# A nanobody against an Aerococcaceae iron chaperone

The surface we looked at belonged to an iron chaperone from Aerococcaceae: a stretch of strands bordered by loops, with a helix at one edge. Our binder, a nanobody, covered it mainly with CDR1 and CDR3.

Target sequence: MQAYIQELQNPIQAQQLQQIYDLIQTEFPKLEYAVKWNQPMFLDHGTYIIGFSVSKHYVNVAPEIATMEHFAAEIQARQYATTKNYLKLGATDTVDLDLIRRMIAFNIEEKKDYQKFWR

Starting binder sequence: QVQLQESGGGLVQAGGSLRLSCTASGRTDDIGFMGWFRQAPGKDREFVAAIELSGGSTDNAGSVKGRFTISRDNAKNTVYLQMNSLKPEDTAVYYCAADAFAFIHQVDYVDYWGQGTQVTVSS

This is the structural model for those sequences.
């Protein structure tokens, strides 16, 4: 993950991802880091918990559709751009680390007995 | 937003070949993956192939492995599906798909769809 962040061209996007990575290292040290399809992601017992991608305008945060639906009101309150599958952090967006924390914790609990990679 | 336009479908004899094209327009620098799904009459839409646009890594469904090849031309914002050794069971509407994430393998996670192009393989 740190190497992925260091290769980013946009320093704002690097900082947004660094904040999230620092949260994960501190509060969720049991999560497994993986890169699949050139995308950084974090797993629990081989199951997908949360993943990230970087496009020109956004850092995308993908916690799966069910989690996007569960936190929809809070995501809307932050006025993040979204798709069905992920929220988008633009250059002027503040990263809501408490929301990200709760998404990760929600997915860990919801998928604790889960056997497949995707929900 | 991103718009996807397919071309290259048609009628072909079993054992023949077709090449599908999909051109992306709009905010194409916000997508990271493109690929193909297909839907036969009375069946669910299923994954066929995907390509990661920056690095060129590809993935194919087991049913088409060795017969179908996905490739890209990033200068034209276009992906291609070369379909060889076609079988009647390959008859379907083929949909171009695009997404910012590796989730393009799952229908529910696809961000952008094309209109679809018909491929009919006769025996």
């Amino acid at each position: 993950m740190q190497a992925y962040i260091q290769e980013l061209q946009n320093p704002i996007q690097a900082q947004q991802l660094q904040q999230i990575y620092d949260l994960i290292q501190t509060e969720f040290p049991k999560l497994e880091y993986a890169v699949k399809w050139n995308q950084p992601m974090f797993l629990d017992h081989g199951t997908y918990i949360i993943g990230f991608s970087v496009s020109k305008h956004y850092v995308n945060v993908a916690p799966e559709i069910a989690t996007m639906e569960h936190f929809a009101a809070e995501i809307q309150a932050r006025q993040y751009a979204t798709t069905k599958n992920y929220l988008k952090l633009g250059a002027t967006d503040t990263v809501d680390l408490d929301l990200i924390r709760r998404m990760i914790a929600f997915n860990i609990e919801e998928k604790k007995d889960y056997q497949k990679f995707w929900r | 937003q991103v718009q996807l336009q397919e071309s290259g479908g048609g009628l072909v004899q079993a054992g023949g070949s077709l090449r599908l094209s999909c051109t992306a327009s709009g905010r194409t620098d916000d997508i990271g993956f493109m690929g193909w799904f297909r839907q036969a009459p009375g069946k669910d839409r299923e994954f066929v192939a995907a390509i990661e646009l920056s690095g060129g890594s590809t993935d194919n469904a087991g049913s088409v492995k060795g017969r179908f090849t996905i490739s890209r031309d990033n200068a034209k914002n276009t992906v291609y599906l070369q379909m060889n050794s076609l079988k009647p069971e390959d008859t379907a509407v083929y949909y171009c798909a695009a997404d910012a994430f590796a989730f393009i393998h799952q229908v529910d996670y696809v961000d952008y769809w094309g209109q679809g192009t018909q491929v009919t393989v006769s025996s």

Numbering ran sequentially along each chain, without an antibody scheme. All structures and binding outcomes were computed, not measured. Each design was made from the running best and compared with it.

## The central strands and the CDR1 contacts

We began with F101Y in CDR3, where the phenylalanine lay against target G51, F52, S53, A62 and Y86. The predicted outcome was no change in affinity. Tyrosine added contacts, including a hydrogen bond to the backbone of target P40, but CDR1 lost some, perhaps offsetting them. We kept the starting design.

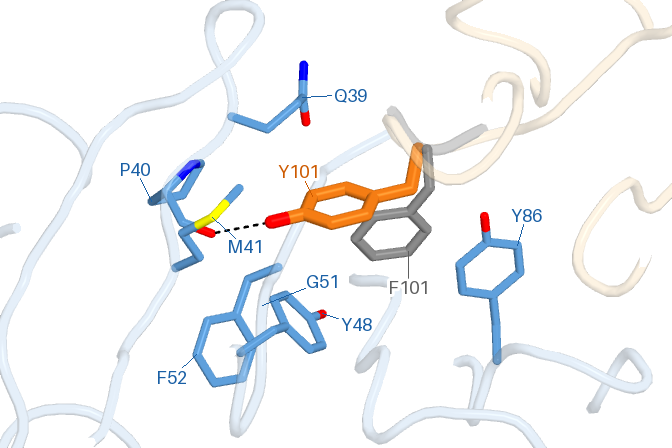
F101Y near target Q39, P40, F52 and Y86, with the old side chain gray, the new one orange and target residues blue. Here and below, any dashes link polar atoms that lie close in one sampled model; the text counts only contacts that most of the models share.

Next came D30P+F101Y. Besides the strand contacts of F101, this involved CDR1's D30, which hydrogen-bonded to target S55 and H57 and touched Y58. Predicted affinity was compromised, and no reliable pose emerged. Since F101Y alone had been neutral, suspicion fell on proline, which lacks the carboxylate and constrains the backbone.

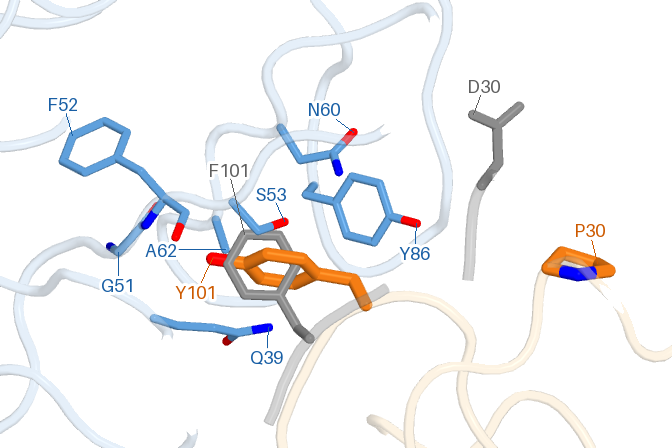
F101Y, from D30P+F101Y, near target F52, S53, A62 and Y86.

D30I changed only that aspartate, the partner of target S55 and H57. This variant was predicted to lose affinity and could not be placed with confidence. Isoleucine's side chain cannot hydrogen-bond, so this polar loop probably needed the aspartate's bonds.

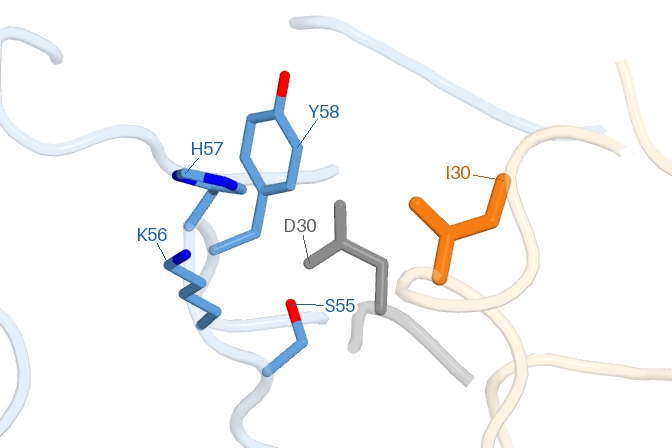
D30I beside target S55, K56, H57 and Y58.

F101M+H105Q replaced the ring on the strands along with a CDR3 histidine that had no stable contact. The prediction was a gain of affinity, making this the running best. Methionine touched target Q39, F52, S53, A62 and Y86, while Q105 made no lasting contact either. A flexible, nonpolar chain may have fitted better, though neither change was tested alone.

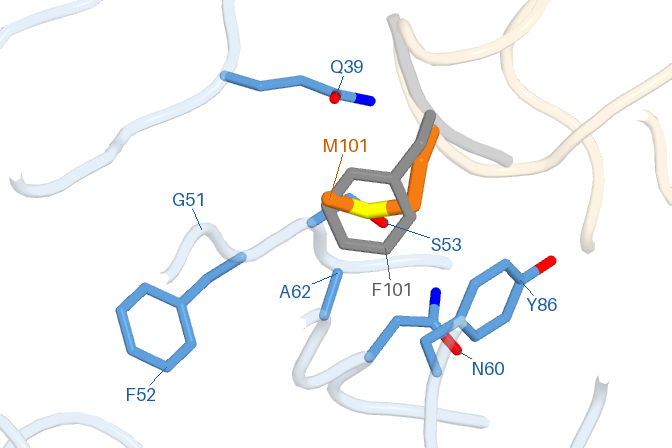
F101M near target Q39, F52, S53, A62 and Y86.

F33P removed a CDR1 ring that rested on target W37 and Q39. Modelled affinity fell, and the pose became uncertain. Proline presumably could not cover the tryptophan and may have distorted the loop.

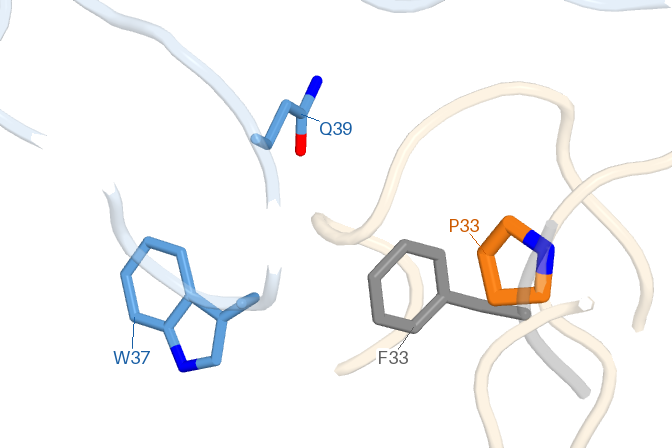
F33P beside target W37 and Q39.

## The charged rim and flanking loops

D111E lengthened a CDR3 acid that touched target T83 and hydrogen-bonded to Y86. The variant was predicted to gain affinity and was carried forward. Glutamate kept both contacts and added a salt bridge to target K88, which its extra methylene probably brought within reach.

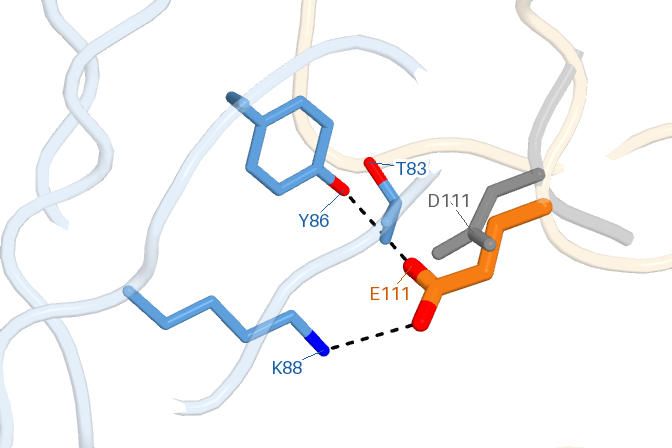
D111E with target T83, Y86 and K88.

F103R replaced a CDR3 ring lying against target Y48, N85 and W118. Here the computed outcome was a gain of affinity, and the running best moved on. Arginine still touched W118, but also formed a salt bridge with target E64 and a hydrogen bond to the R119 backbone. A long cation apparently suited this mix of aromatic and acidic neighbours.

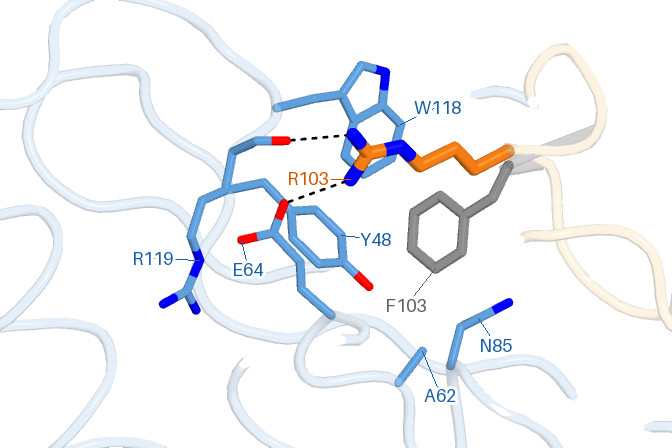
F103R among target Y48, E64, N85, W118 and R119.

Back in CDR1, D29E lengthened an acid that met target K56 through packing, a salt bridge and a backbone hydrogen bond. Predicted affinity was essentially unaltered, so the change was not kept. Glutamate retained only the packing, suggesting that those polar links contributed little.

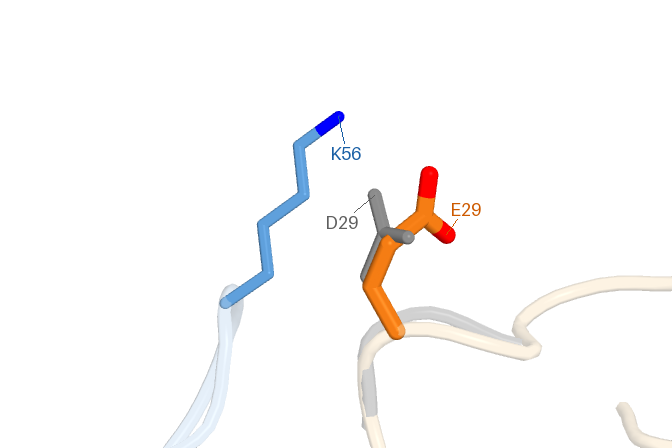
D29E beside target K56.

R103H+Y109R changed both the binder's arginine at target E64, W118 and R119, and its tyrosine on target I65 and N85. The variant was predicted to lose much affinity. Histidine retained only W118, while R109 bonded to N85 through its backbone but left I65. Losing the salt bridge or the nonpolar packing could each have mattered.

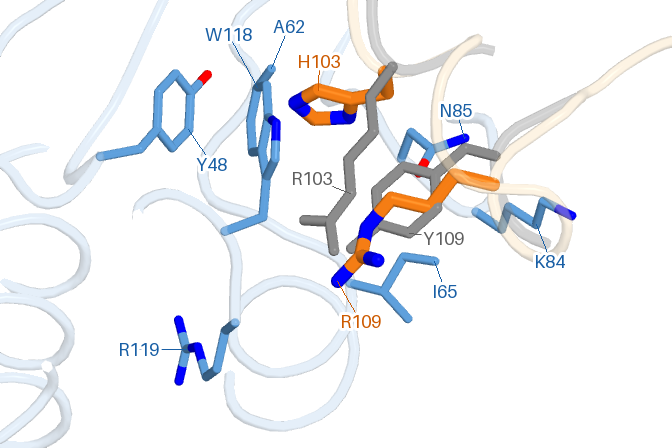
R103H+Y109R near target I65, N85, W118 and R119.

## Back across the strands to W37

A100P altered a CDR3 alanine whose backbone hydrogen-bonded to target Q39. The prediction was a large loss of affinity. Proline kept that bond and touched Y86, so the local contacts did not explain it. CDR1 lost several links to target K56, hinting that a stiffer loop had shifted the binder.

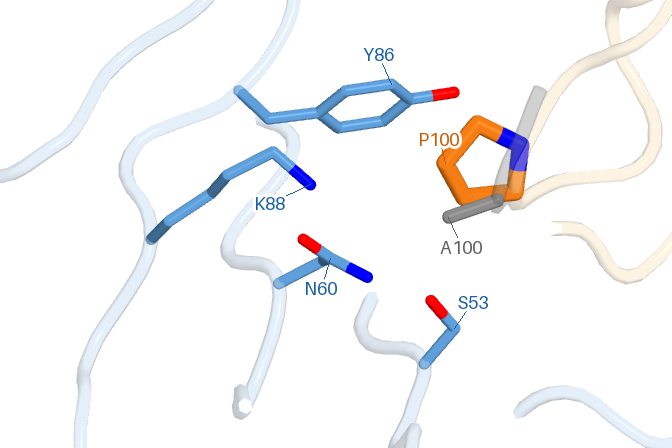
A100P near target S53, N60, Y86 and K88.

In M101Q+D108W, the old methionine lay on target Q39, F52, S53 and Y86, and the aspartate formed a salt bridge with target K84. Predicted affinity was severely compromised, with no trustworthy pose. Burying a polar amide could have been costly, as could trading the salt bridge for a bulky ring; we could not separate them.

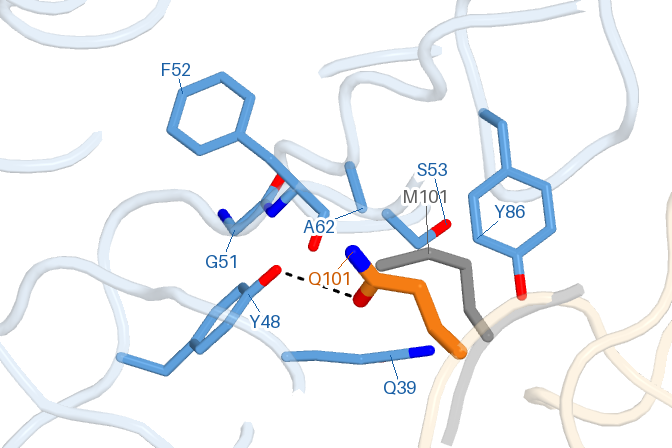
M101Q among target Q39, F52, S53 and Y86.

D29E+E52H revisited the binder's partner for target K56 and changed a CDR2 glutamate resting on target W37. This variant was predicted to gain affinity and became the running best. E29 retained all of aspartate's links to K56, while H52 lay against W37 and hydrogen-bonded to its backbone. Because D29E alone had been neutral, histidine was the likelier contributor, offering a ring and a hydrogen-bond donor.

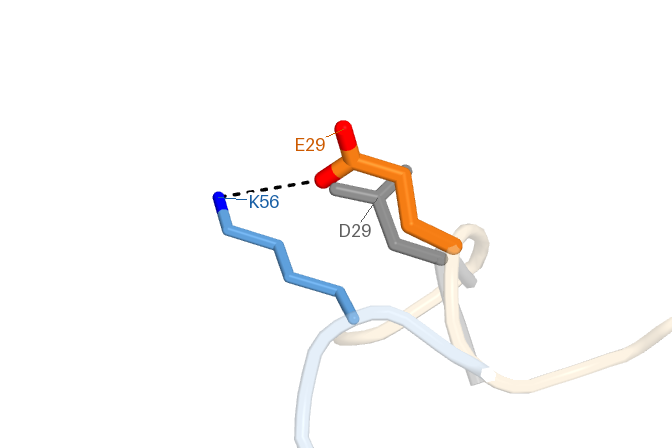
D29E, from D29E+E52H, beside target K56.

A102L+R103T enlarged the binder's alanine on target W37 and shortened the arginine spanning E64, W118 and R119. The modelled outcome was a steep loss of affinity. Threonine exchanged all three partners for a hydrogen bond to N85. Leucine still touched W37, but the binder's H52 no longer did. Crowding, the lost arginine contacts, or both may have been responsible.

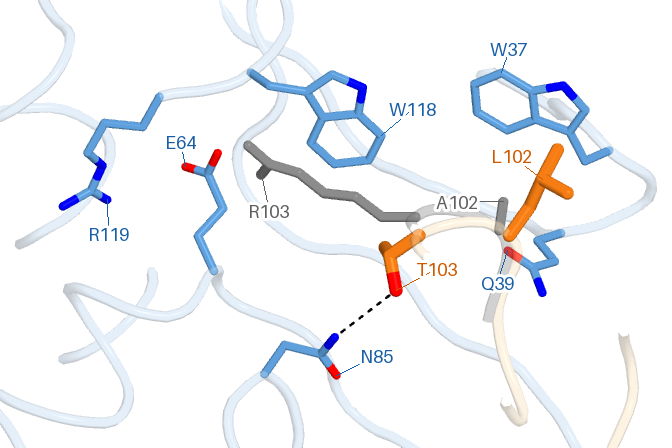
A102L+R103T near target W37, E64, N85 and W118.

A102G trimmed that same alanine on target W37. Predicted affinity stayed about level, and we retained alanine. Glycine only grazed W37 and Q39, so the methyl group seemed to add little.

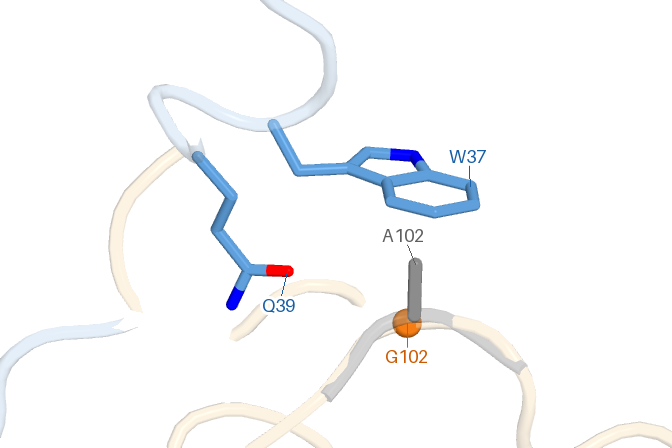
A102G beside target W37 and Q39.

## The H57 loop and the helix edge

D30H+Y109L replaced the aspartate now bonded along target S55, K56 and H57, plus the tyrosine on I65 and N85. The variant was expected to bind far more weakly and had no dependable pose. This echoed the earlier replacements of D30, although losing the ring at 109 might also have hurt.

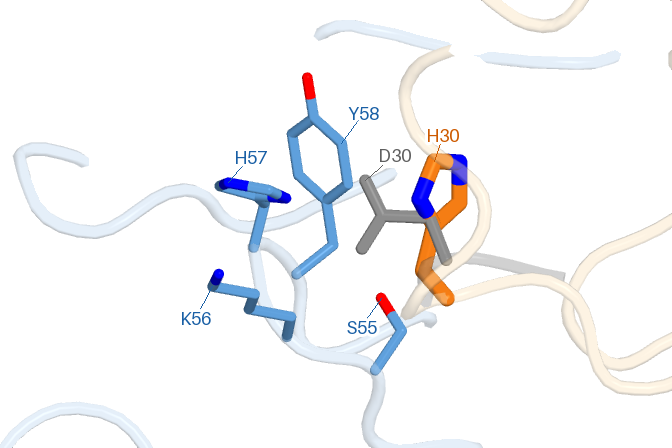
D30H laid onto the earlier design's pose, beside target S55, K56, H57 and Y58.

R27Y+D99I changed a CDR1 arginine lying on target H57 and a CDR3 aspartate that touched and hydrogen-bonded to target Y86. The prediction was a large loss of affinity, without a convincing pose. Isoleucine could not offer the aspartate's side-chain bonding, but either change might have caused the drop.

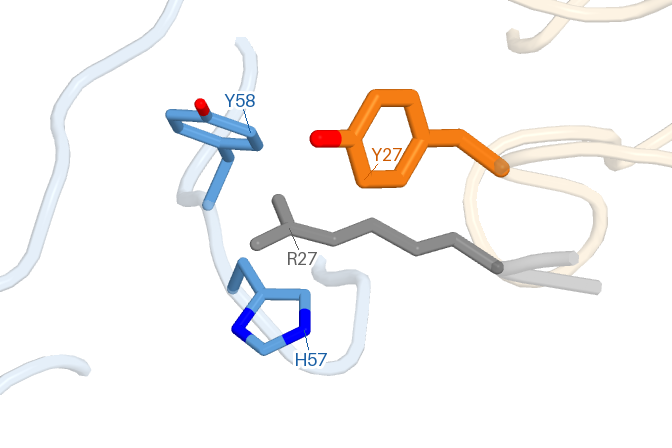
R27Y near target H57 and Y58.

Y109F took the hydroxyl off the binder's ring on target I65 and N85. Predicted affinity was about unaltered, and the running best stayed. Phenylalanine kept both contacts, suggesting that the hydroxyl was dispensable.

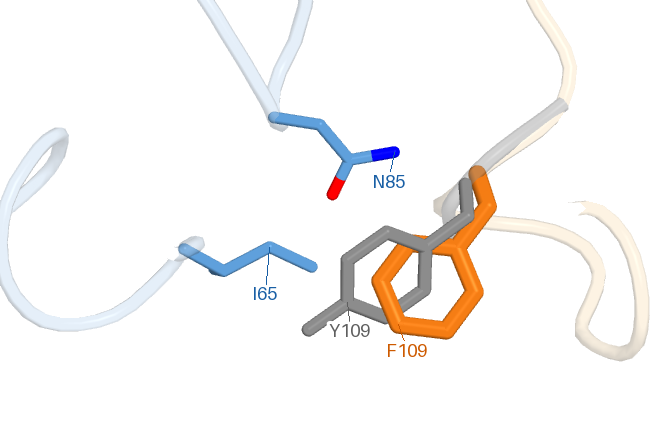
Y109F against target I65 and N85.

## What the target wanted

The best design overall carried D29E+E52H+F101M+F103R+H105Q+D111E. It had a confidently modelled interface and was predicted to bind far better than the start.

Final binder sequence: QVQLQESGGGLVQAGGSLRLSCTASGRTEDIGFMGWFRQAPGKDREFVAAIHLSGGSTDNAGSVKGRFTISRDNAKNTVYLQMNSLKPEDTAVYYCAADAMARIQQVDYVEYWGQGTQVTVSS

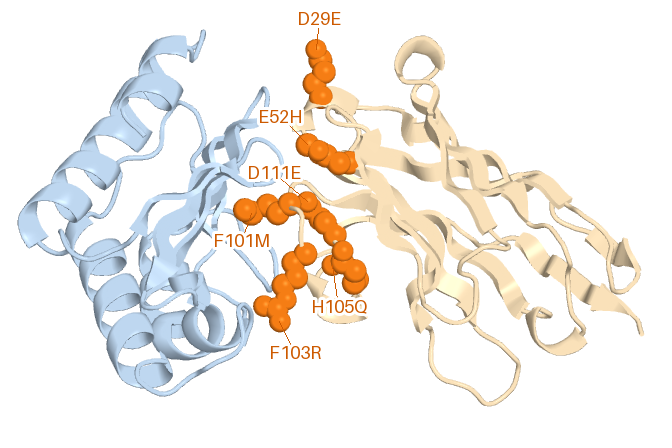
The final complex, with the target pale blue, the binder pale orange and the side chains that differ from the start as orange spheres.

So what did the predictions favor? At the centre, they favored a largely nonpolar side chain at binder position 101, with methionine in the best design and aromatic rings also workable. Around it they favored charges long enough to reach their partners: the binder's R103 for target E64 and W118, and its E111 for target K88. Target W37 was best served by the binder's F33, probably H52, and a small residue at 102.

On the loop holding target S55 and H57, the predictions favored aspartate at binder position 30, while either acid served at 29. Either tyrosine or phenylalanine at 109 suited target I65. The binder's R27, D99 and D108 looked worth keeping, though each was changed only in a pair.

The predictions argued against replacing D30 and against proline at 33 or 100. With less certainty, since the evidence came from paired changes, they also disfavored glutamine at 101, leucine at 102, shorter side chains at 103 and losing the ring at 109.